Client: My target is a putative nickel-responsive regulator from archaea: MVIVSLSIPDELLSELDSVLGEEWYASRSEVIRQAVRKYISEYKQLEAIEGEVVATITVLYEKVTKDIELTHVQHEYQDIITTYLHSHLTEKSCLEVMVVKGPSERLRHLIDGLKSNRRVEQIKFSVMSMEIKNNSP

My starting design is a 69-residue minibinder: GDDGAARELDEELVEAIAERLLKRDPNFNPPVYRMVRRDLYAVFLERARRDDGRDDERRRGADGRRERA

Backbone model:
């Protein structure tokens, strides 16, 4: 077993401790371990899909100033973004919805880029392989 | 609050966003539409839970400085 040190914002740690202290005796390490497992499982599900995919990406992010970071990512992946919608939720929050159609490798890189942006508050994505023709229920 | 319909407004916005995406995607696939709606609702619900307690009036106190600042 390896010991790793992490830097976590105070607010996020307080939220974690609140969950732990009420209904769950699992340590911070156990919750973080489960979160890491969930992240890895999601990544592996996407990695296992080969060829062309259709995906939706929903990003909630903080609009502090004229931030071009998300604009840069969108421009770089313009070839796979078939539908793009930007919506101002508040003066401080923006929502972007992207429908993506292209190679799964490109989708993975796009998602990784979005997840690494510190202004992203939430990211949700759903993937449907174009190769699946058995009409999933 | 004074914006008592703000939470229900999120639901209308979700539907409006999904509708606009439908219009722009000529090869729309009904499962894709359902995924978009589901993910949007999840984002808005999670945001509402967090913003309720964290973004208090302290941050709103600078009302009307959204453009001129």
């Amino acid at each position: 077993m390896v010991i790793v040190s992490l830097s976590i914002p105070d607010e996020l740690l307080s939220e974690l401790d609140s969950v732990l202290g009420e209904e769950w005796y699992a340590s911070r390490s156990e919750v973080i371990r489960q979160a890491v497992r969930k992240y890895i499982s999601e990544y592996k599900q996407l990695e296992a899909i080969e060829g062309e995919v259709v995906a939706t990406i929903t990003v909630l992010y903080e609009k502090v100033t004229k931030d071009i970071e998300l604009t840069h990512v969108q421009h770089e992946y313009q070839d796979i973004i078939t539908t793009y919608l930007h919506s101002h939720l508040t003066e401080k929050s923006c929502l972007e919805v992207m429908v993506v159609k292209g190679p799964s490798e490109r989708l993975r890189h796009l998602i990784d880029g979005l997840k690494s942006n510190r202004r992203v508050e939430q990211i949700k994505f759903s993937v449907m392989s174009m190769e699946i023709k058995n009409n999933s229920p | 609050g004074d914006d008592g319909a703000a939470r229900e407004l999120d639901e209308e916005l979700v539907e409006a966003i999904a509708e606009r995406l439908l219009k722009r995607d000529p090869n729309f696939n009904p499962p894709v539409y359902r995924m978009v709606r589901r993910d949007l609702y999840a984002v808005f619900l999670e945001r509402a839970r967090r913003d309720d307690g964290r973004d208090d009036e302290r941050r709103r106190g600078a009302d009307g400085r959204r453009e001129r600042a």

How does it sit?

Consultant: Two binder helices lie across the target's strands. On the first, Ile17, Arg20, Leu21 and Arg24 cover target Thr83, Leu85 and Val97. The second sets Val36, Leu40, Val43 and Phe44 against the sheet, while its polar side chains reach target Ser126, Lys124 and Glu15. All structures and outcomes here are computed, not measured.

Client: The first step changes binder leucine 13 to methionine, arginine 50 to leucine and arginine 59 to lysine. Would that outcompete the start?

Consultant: Plausibly not; they are predicted to be evenly matched, so the start remains the working design. Either side chain at 13 only grazes target Leu89. Leu50 gives up a salt bridge to target Glu15, which appears dispensable here.

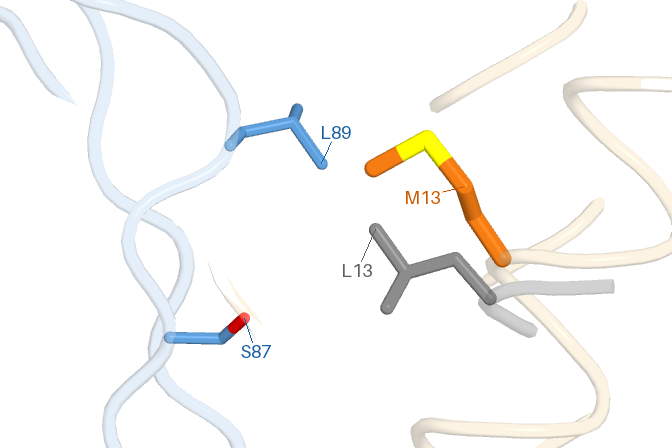
Leucine 13 to methionine near target Ser87 and Leu89, with the old side chain gray, the new orange and target residues blue. The close-ups each come from a single predicted structure, whose polar contacts are dashed; the discussion ignores those that don't recur across predictions.

Client: Is arginine 38 to tyrosine, with arginine 54 to glutamine, predicted to bind better?

Consultant: No, far worse. Arg38 hydrogen-bonds to target Ser126, while Arg54 has no lasting contact. The variant cannot be placed reliably, so losing that bond is only a possible cause.

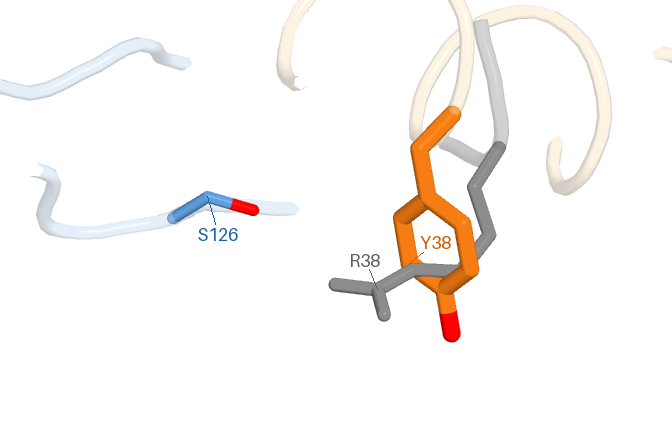
Arginine 38 to tyrosine beside target Ser126.

Client: With aspartate 25 to serine and valine 32 to glutamine, does the binder become less sticky?

Consultant: Yes, it is predicted to be less sticky, and its placement is uncertain. Both original residues touch the target lightly. Val32 borders target Val54, Val99 and Met128, a greasy patch that may disfavor polar glutamine.

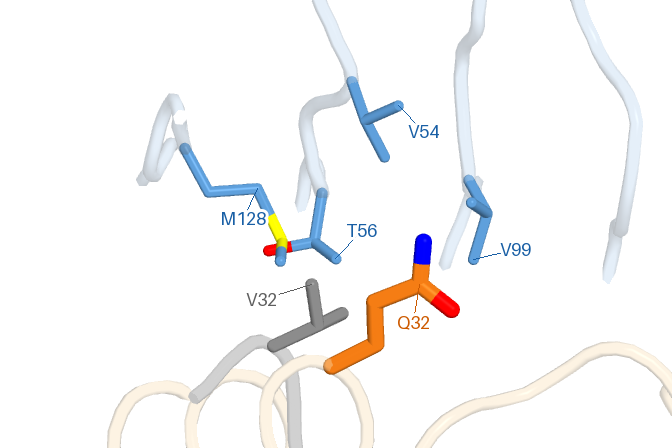
Valine 32 to glutamine among target Val54, Thr56, Val99 and Met128.

Client: Assume valine 43 to arginine and arginine 50 to glutamine. Is binding predicted to drop?

Consultant: Yes, sharply, with no dependable pose. Val43 nestles among target Thr58, Leu60, Gln122 and Lys124, where a long, positive side chain probably fits poorly. Arg50's salt bridge also goes, though the first step tolerates that.

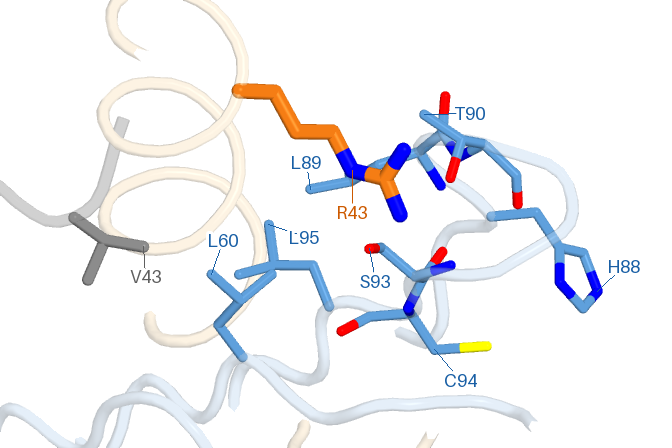
Valine 43 to arginine, overlaid on the earlier pose, near target Leu60, Leu89 and Leu95.

Client: Would aspartate 39 to asparagine, with glutamate 46 to alanine, outcompete the working design?

Consultant: No, it is predicted to lose. Asp39 hydrogen-bonds to target Ser126, and Glu46 pairs with target Lys124. The new geometry is unclear, but asparagine can still hydrogen-bond, whereas alanine cannot form a salt bridge.

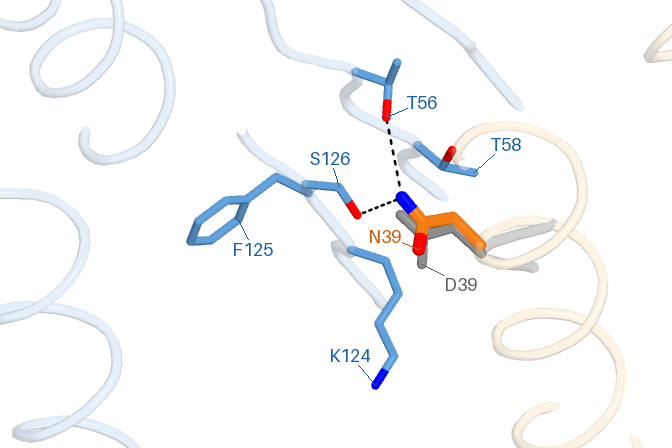
Aspartate 39 to asparagine near target Thr56, Lys124 and Ser126.

Client: Is aspartate 39 to asparagine, with glycine 53 to alanine, predicted to bind better?

Consultant: Yes, predicted better, and both edits enter the working design. Asn39 keeps the bond to target Ser126 and adds one to Thr56. Ala53 has no stable contact but may stiffen its helix. Neither edit is isolated, though the result suggests that removing Glu46 hurts the previous step.

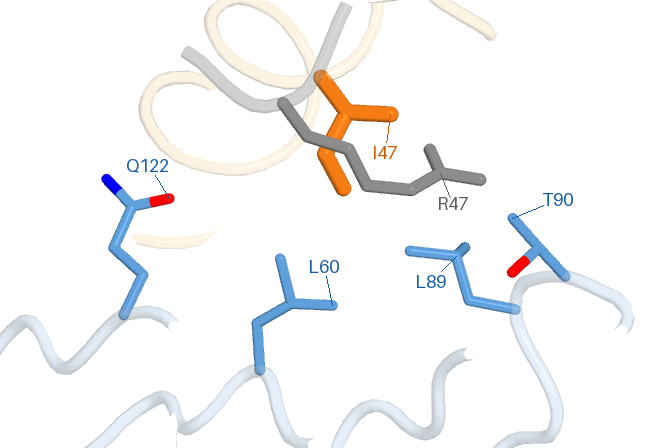
Arginine 47 to isoleucine near target Leu60, Leu89 and Gln122.

Client: Before that glycine step, the order has one made on the starting design: arginine 20 to glutamine, arginine 24 to glutamine and arginine 47 to isoleucine. Is that less sticky than the start?

Consultant: Yes, predicted less sticky, with no clear placement, and it is not kept. These arginines rest on target Leu85, Thr83 and Leu60, so their long stems may supply packing that shorter replacements miss.

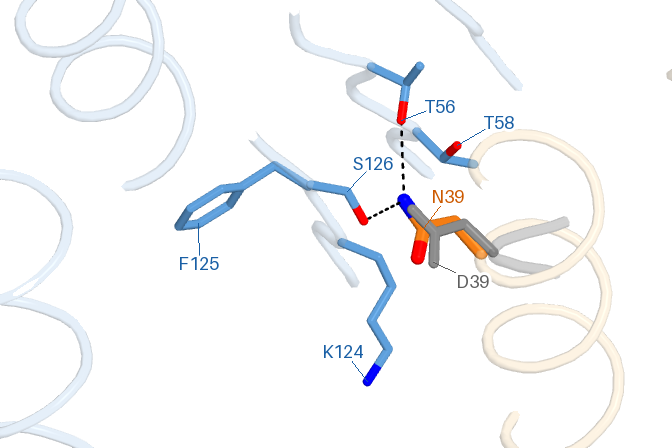
Aspartate 39 to asparagine, from the glycine step, near target Thr56, Lys124 and Ser126.

Client: On the working design with Asn39 and Ala53, assume proline 26 to phenylalanine, asparagine 39 to glutamate and arginine 58 to aspartate. Is binding predicted to drop?

Consultant: Yes, steeply, and the pose is unresolved. Only Asn39 has steady contacts beforehand. Glutamate may be too long for its place beside target Thr56 and Ser126.

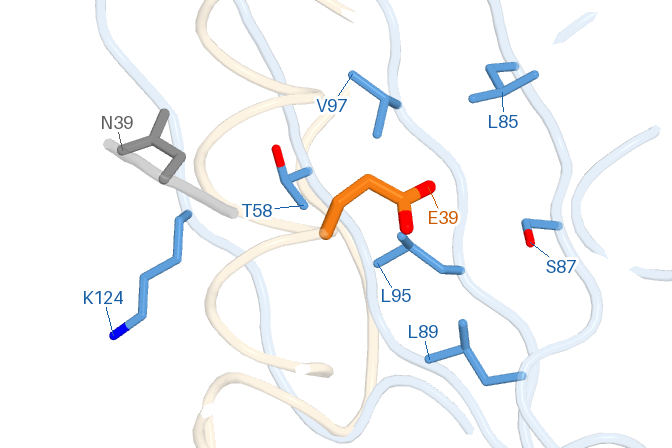
Asparagine 39 to glutamate, overlaid on the earlier pose, near target Thr58, Leu95 and Lys124.

Client: Would arginine 24 to lysine, valine 36 to threonine and alanine 69 to glutamine outcompete the working design?

Consultant: Yes, the prediction is that it would, and all three carry forward. Lys24 preserves a hydrogen bond to the backbone of target Tyr84, and Gln69 has no lasting contact. Thr36, shaped like valine but bearing a hydroxyl, bonds to target Thr56 as Asn39 releases it. Binder Val32 also settles onto target Met128, so the credit may be shared.

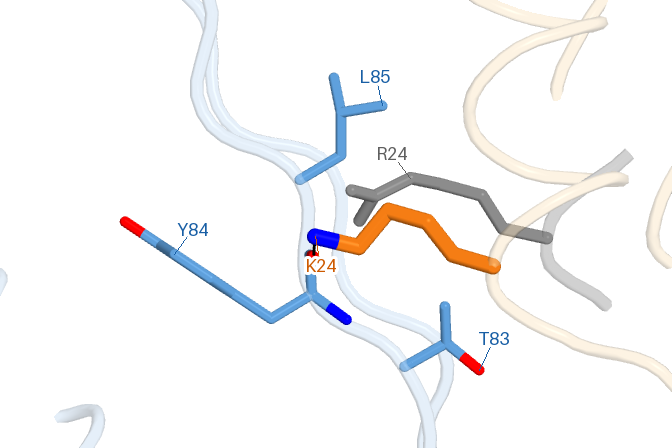
Arginine 24 to lysine beside target Thr83, Tyr84 and Leu85.

Client: Are valine 32 to leucine, threonine 36 to proline and asparagine 39 to aspartate predicted to make a better binder?

Consultant: No, a far worse one, with no trustworthy pose. Proline removes the hydroxyl bonded to target Thr56 and probably distorts the helix, though the other edits may contribute.

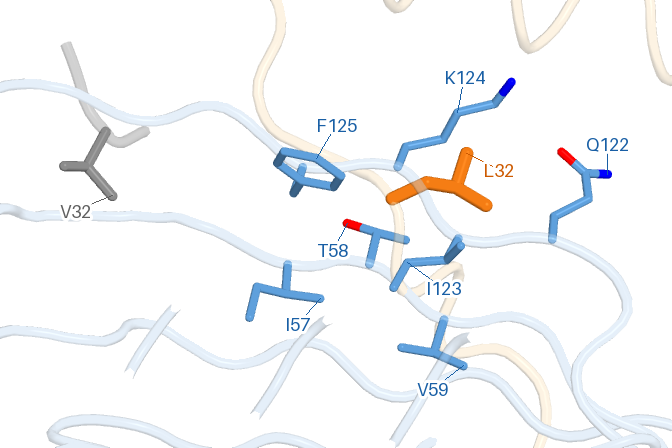
Valine 32 to leucine, overlaid on the earlier pose, near target Thr58, Gln122 and Lys124.

Client: With alanine 42 to serine and glutamate 57 to alanine, does the binder become less sticky?

Consultant: No, it is modelled as about equally sticky, and neither edit is kept. Position 42 skims target Gln122 and Lys124 either way, and Ala57 only brushes target Ser14 and Ser18.

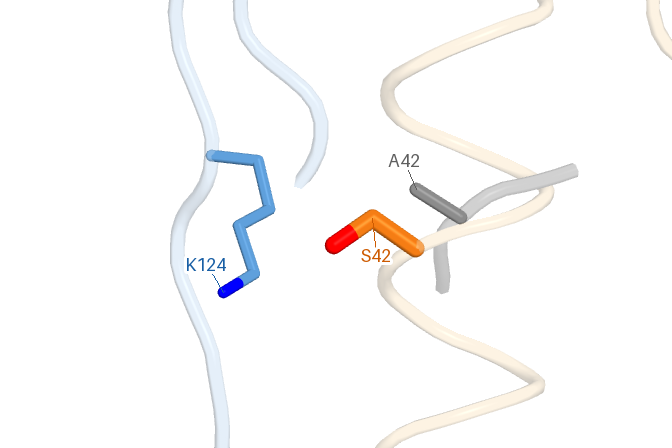
Alanine 42 to serine beside target Lys124.

Client: Assume leucine 13 to valine, arginine 20 to lysine and arginine 50 to tyrosine. Is binding predicted to drop?

Consultant: Yes, greatly. Arg20's packing against target Leu85 may suffer, and the bridge to target Glu15 goes. That bridge seems expendable in the first step, and without a reliable pose the cause stays open.

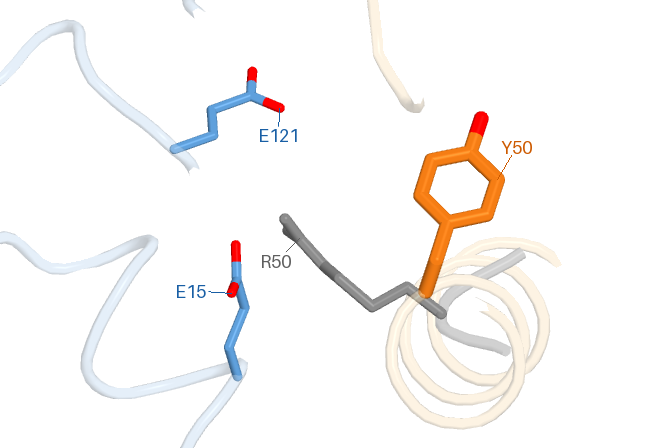
Arginine 50 to tyrosine, overlaid on the earlier pose, near target Glu15 and Glu121.

Client: Would asparagine 39 to arginine, with leucine 40 to asparagine, outcompete the working design?

Consultant: No, it is predicted to lose heavily, with no settled placement. Arginine may crowd the site where Asn39 bonds to target Ser126, while Asn40 replaces a hydrophobic partner of target Leu95 with a polar one.

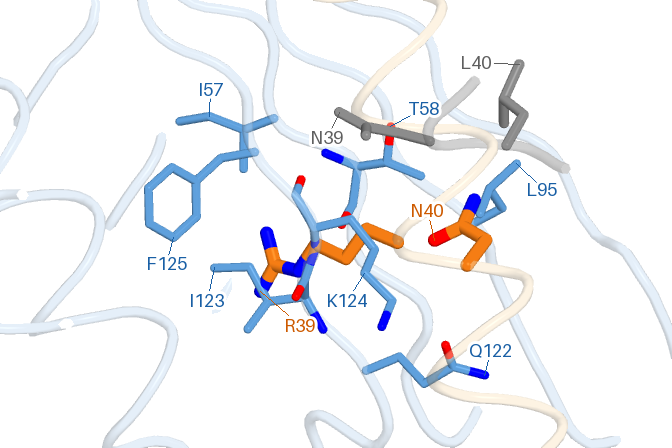
Asparagine 39 to arginine and leucine 40 to asparagine, overlaid on the earlier pose, near target Thr58, Leu95 and Lys124.

Client: Are leucine 40 to isoleucine, phenylalanine 44 to glutamine and glutamate 46 to glutamine predicted to improve binding?

Consultant: No, it is predicted far worse, and the pose is doubtful. The edits alter both residues' packing against target Leu95 at 40 and 44, and remove the charge facing target Lys124. Any of these could matter.

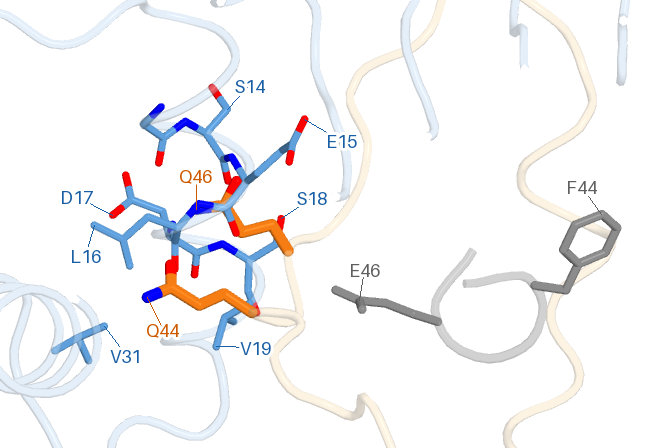
Glutamate 46 to glutamine and phenylalanine 44 to glutamine, overlaid on the earlier pose, near target Ser14, Glu15 and Ser18.

Client: With isoleucine 17 to leucine, phenylalanine 28 to valine and phenylalanine 44 to tyrosine, does the binder become less sticky?

Consultant: No, it is predicted stickier, and all three join the working design. Where Ile17 meets target Leu95, Leu17 also reaches Leu85 and Ser87. Val28 has no firm contact, and Tyr44 gives up packing against target Leu89 and Leu95. Binder Arg7 gains backbone hydrogen bonds with target His88 and Thr90, so the benefit may reflect a broader resettling.

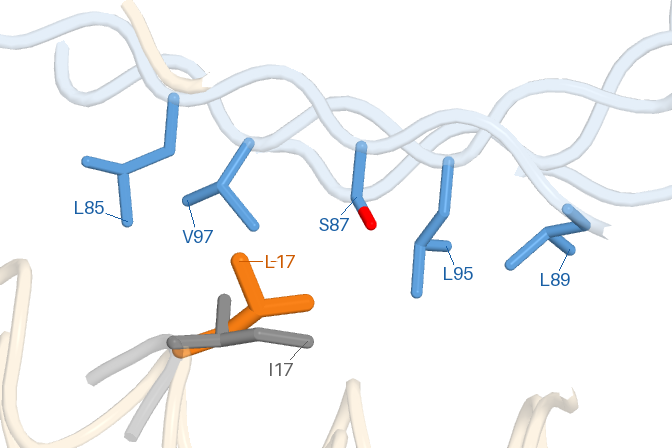
Isoleucine 17 to leucine among target Leu85, Ser87 and Leu95.

Client: Assume leucine 17 to phenylalanine and asparagine 39 to glutamine. Is binding predicted to drop?

Consultant: Yes, by a lot. Both edits enlarge side chains already in contact, with target Leu85 and Ser126 respectively. Crowding is plausible, but there is no firm pose to confirm it.

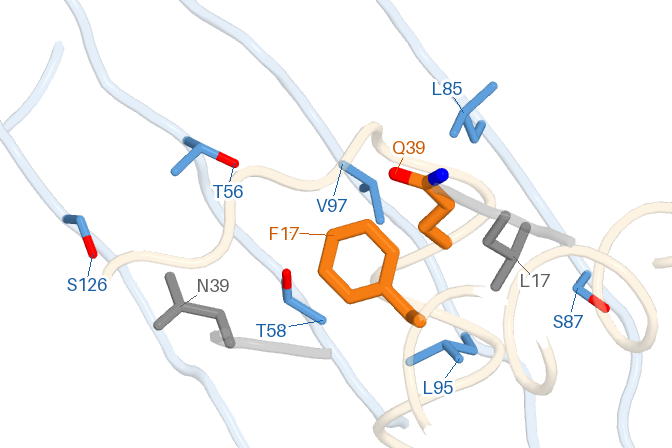
Asparagine 39 to glutamine and leucine 17 to phenylalanine, overlaid on the earlier pose, near target Thr56, Leu85, Leu95 and Ser126.

Client: Would leucine 22 to lysine, proline 30 to alanine and leucine 45 to alanine outcompete the working design?

Consultant: No, it is expected to lose badly. None holds the target before or after, so direct contacts do not explain it. Binder Arg7's backbone bonds disappear, perhaps because the binder's own shape shifts.

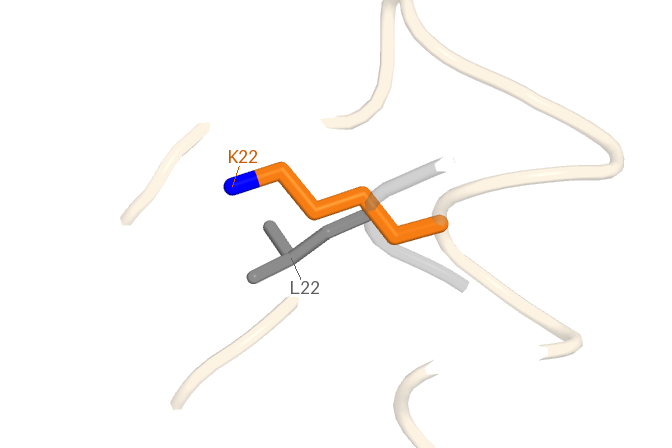
Leucine 22 to lysine, with the old binder overlaid on the new pose and no target residue close enough to draw.

Client: Are arginine 20 to glutamine, leucine 22 to lysine and glutamate 57 to alanine predicted to make a better binder?

Consultant: No, a far worse one, of uncertain placement. Arg20 lies against target Leu85, and Glu57 now hydrogen-bonds to target Ser14. Losing those contacts may hurt, as may putting a charge at 22.

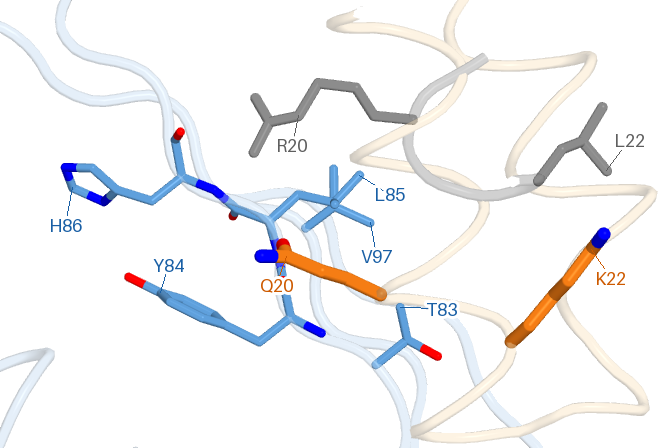
Arginine 20 to glutamine and leucine 22 to lysine, overlaid on the earlier pose, near target Thr83, Tyr84 and Leu85.

Client: With leucine 17 to isoleucine and arginine 38 to alanine, does the binder become less sticky?

Consultant: No, it is predicted about equally sticky, so the working design stands. Ile17 retains only target Leu95, and Ala38 drops a faint touch on target Ser126. Binder Arg20 gains hydrogen bonds to target His86 and Ser87, possibly compensating. This cautions against crediting Leu17 alone for the earlier gain.

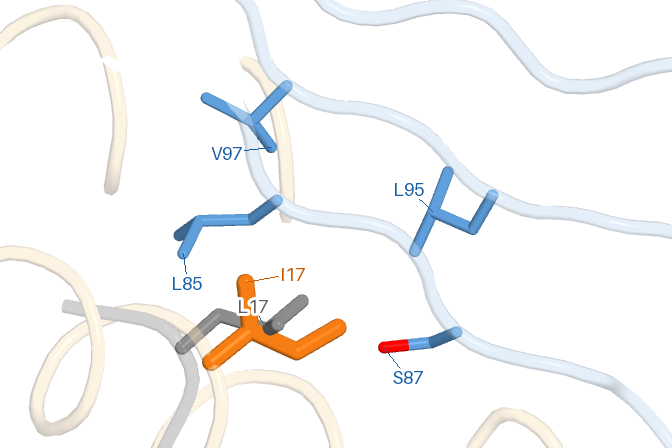
Leucine 17 to isoleucine among target Leu85, Ser87, Leu95 and Val97.

Client: Which design is best overall?

Consultant: The working design, carrying Leu17, Lys24, Val28, Thr36, Asn39, Tyr44, Ala53 and Gln69. It is predicted to bind far better than the start, with a confidently modelled interface: GDDGAARELDEELVEALAERLLKKDPNVNPPVYRMTRRNLYAVYLERARRDDARDDERRRGADGRRERQ

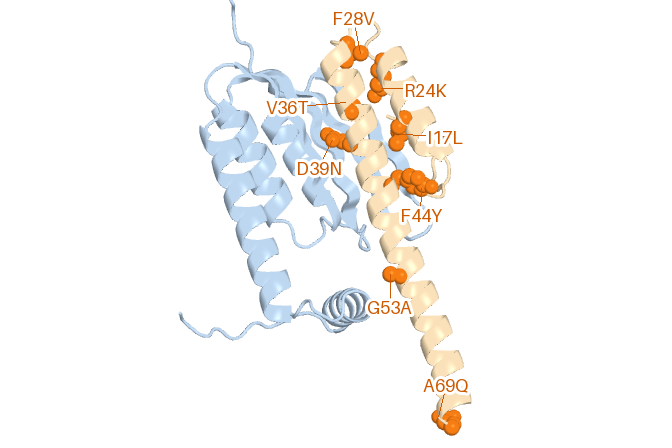
The final complex, with the target pale blue, the binder pale orange and side chains that differ from the start as orange spheres.

Client: What does this target want from a binder?

Consultant: The predictions favor moderately sized aliphatic side chains at binder 17, 21, 32, 40 and 43, covering the target sheet around Leu60, Leu85, Leu95, Val97 and Met128. They favor compact hydrogen-bonding residues at 36 and 39, facing target Thr56 and Ser126. Around these, they keep Arg20 over target Leu85, a long basic residue at 24 reaching the backbone of target Tyr84, and Glu46 opposite target Lys124.

They disfavor variants with longer side chains at 39, polar or charged replacements at 32, 40 or 43, proline at 36, or lysine at 22, even though that position makes no steady contact. Because every step combines edits, these preferences are inferences from the combinations.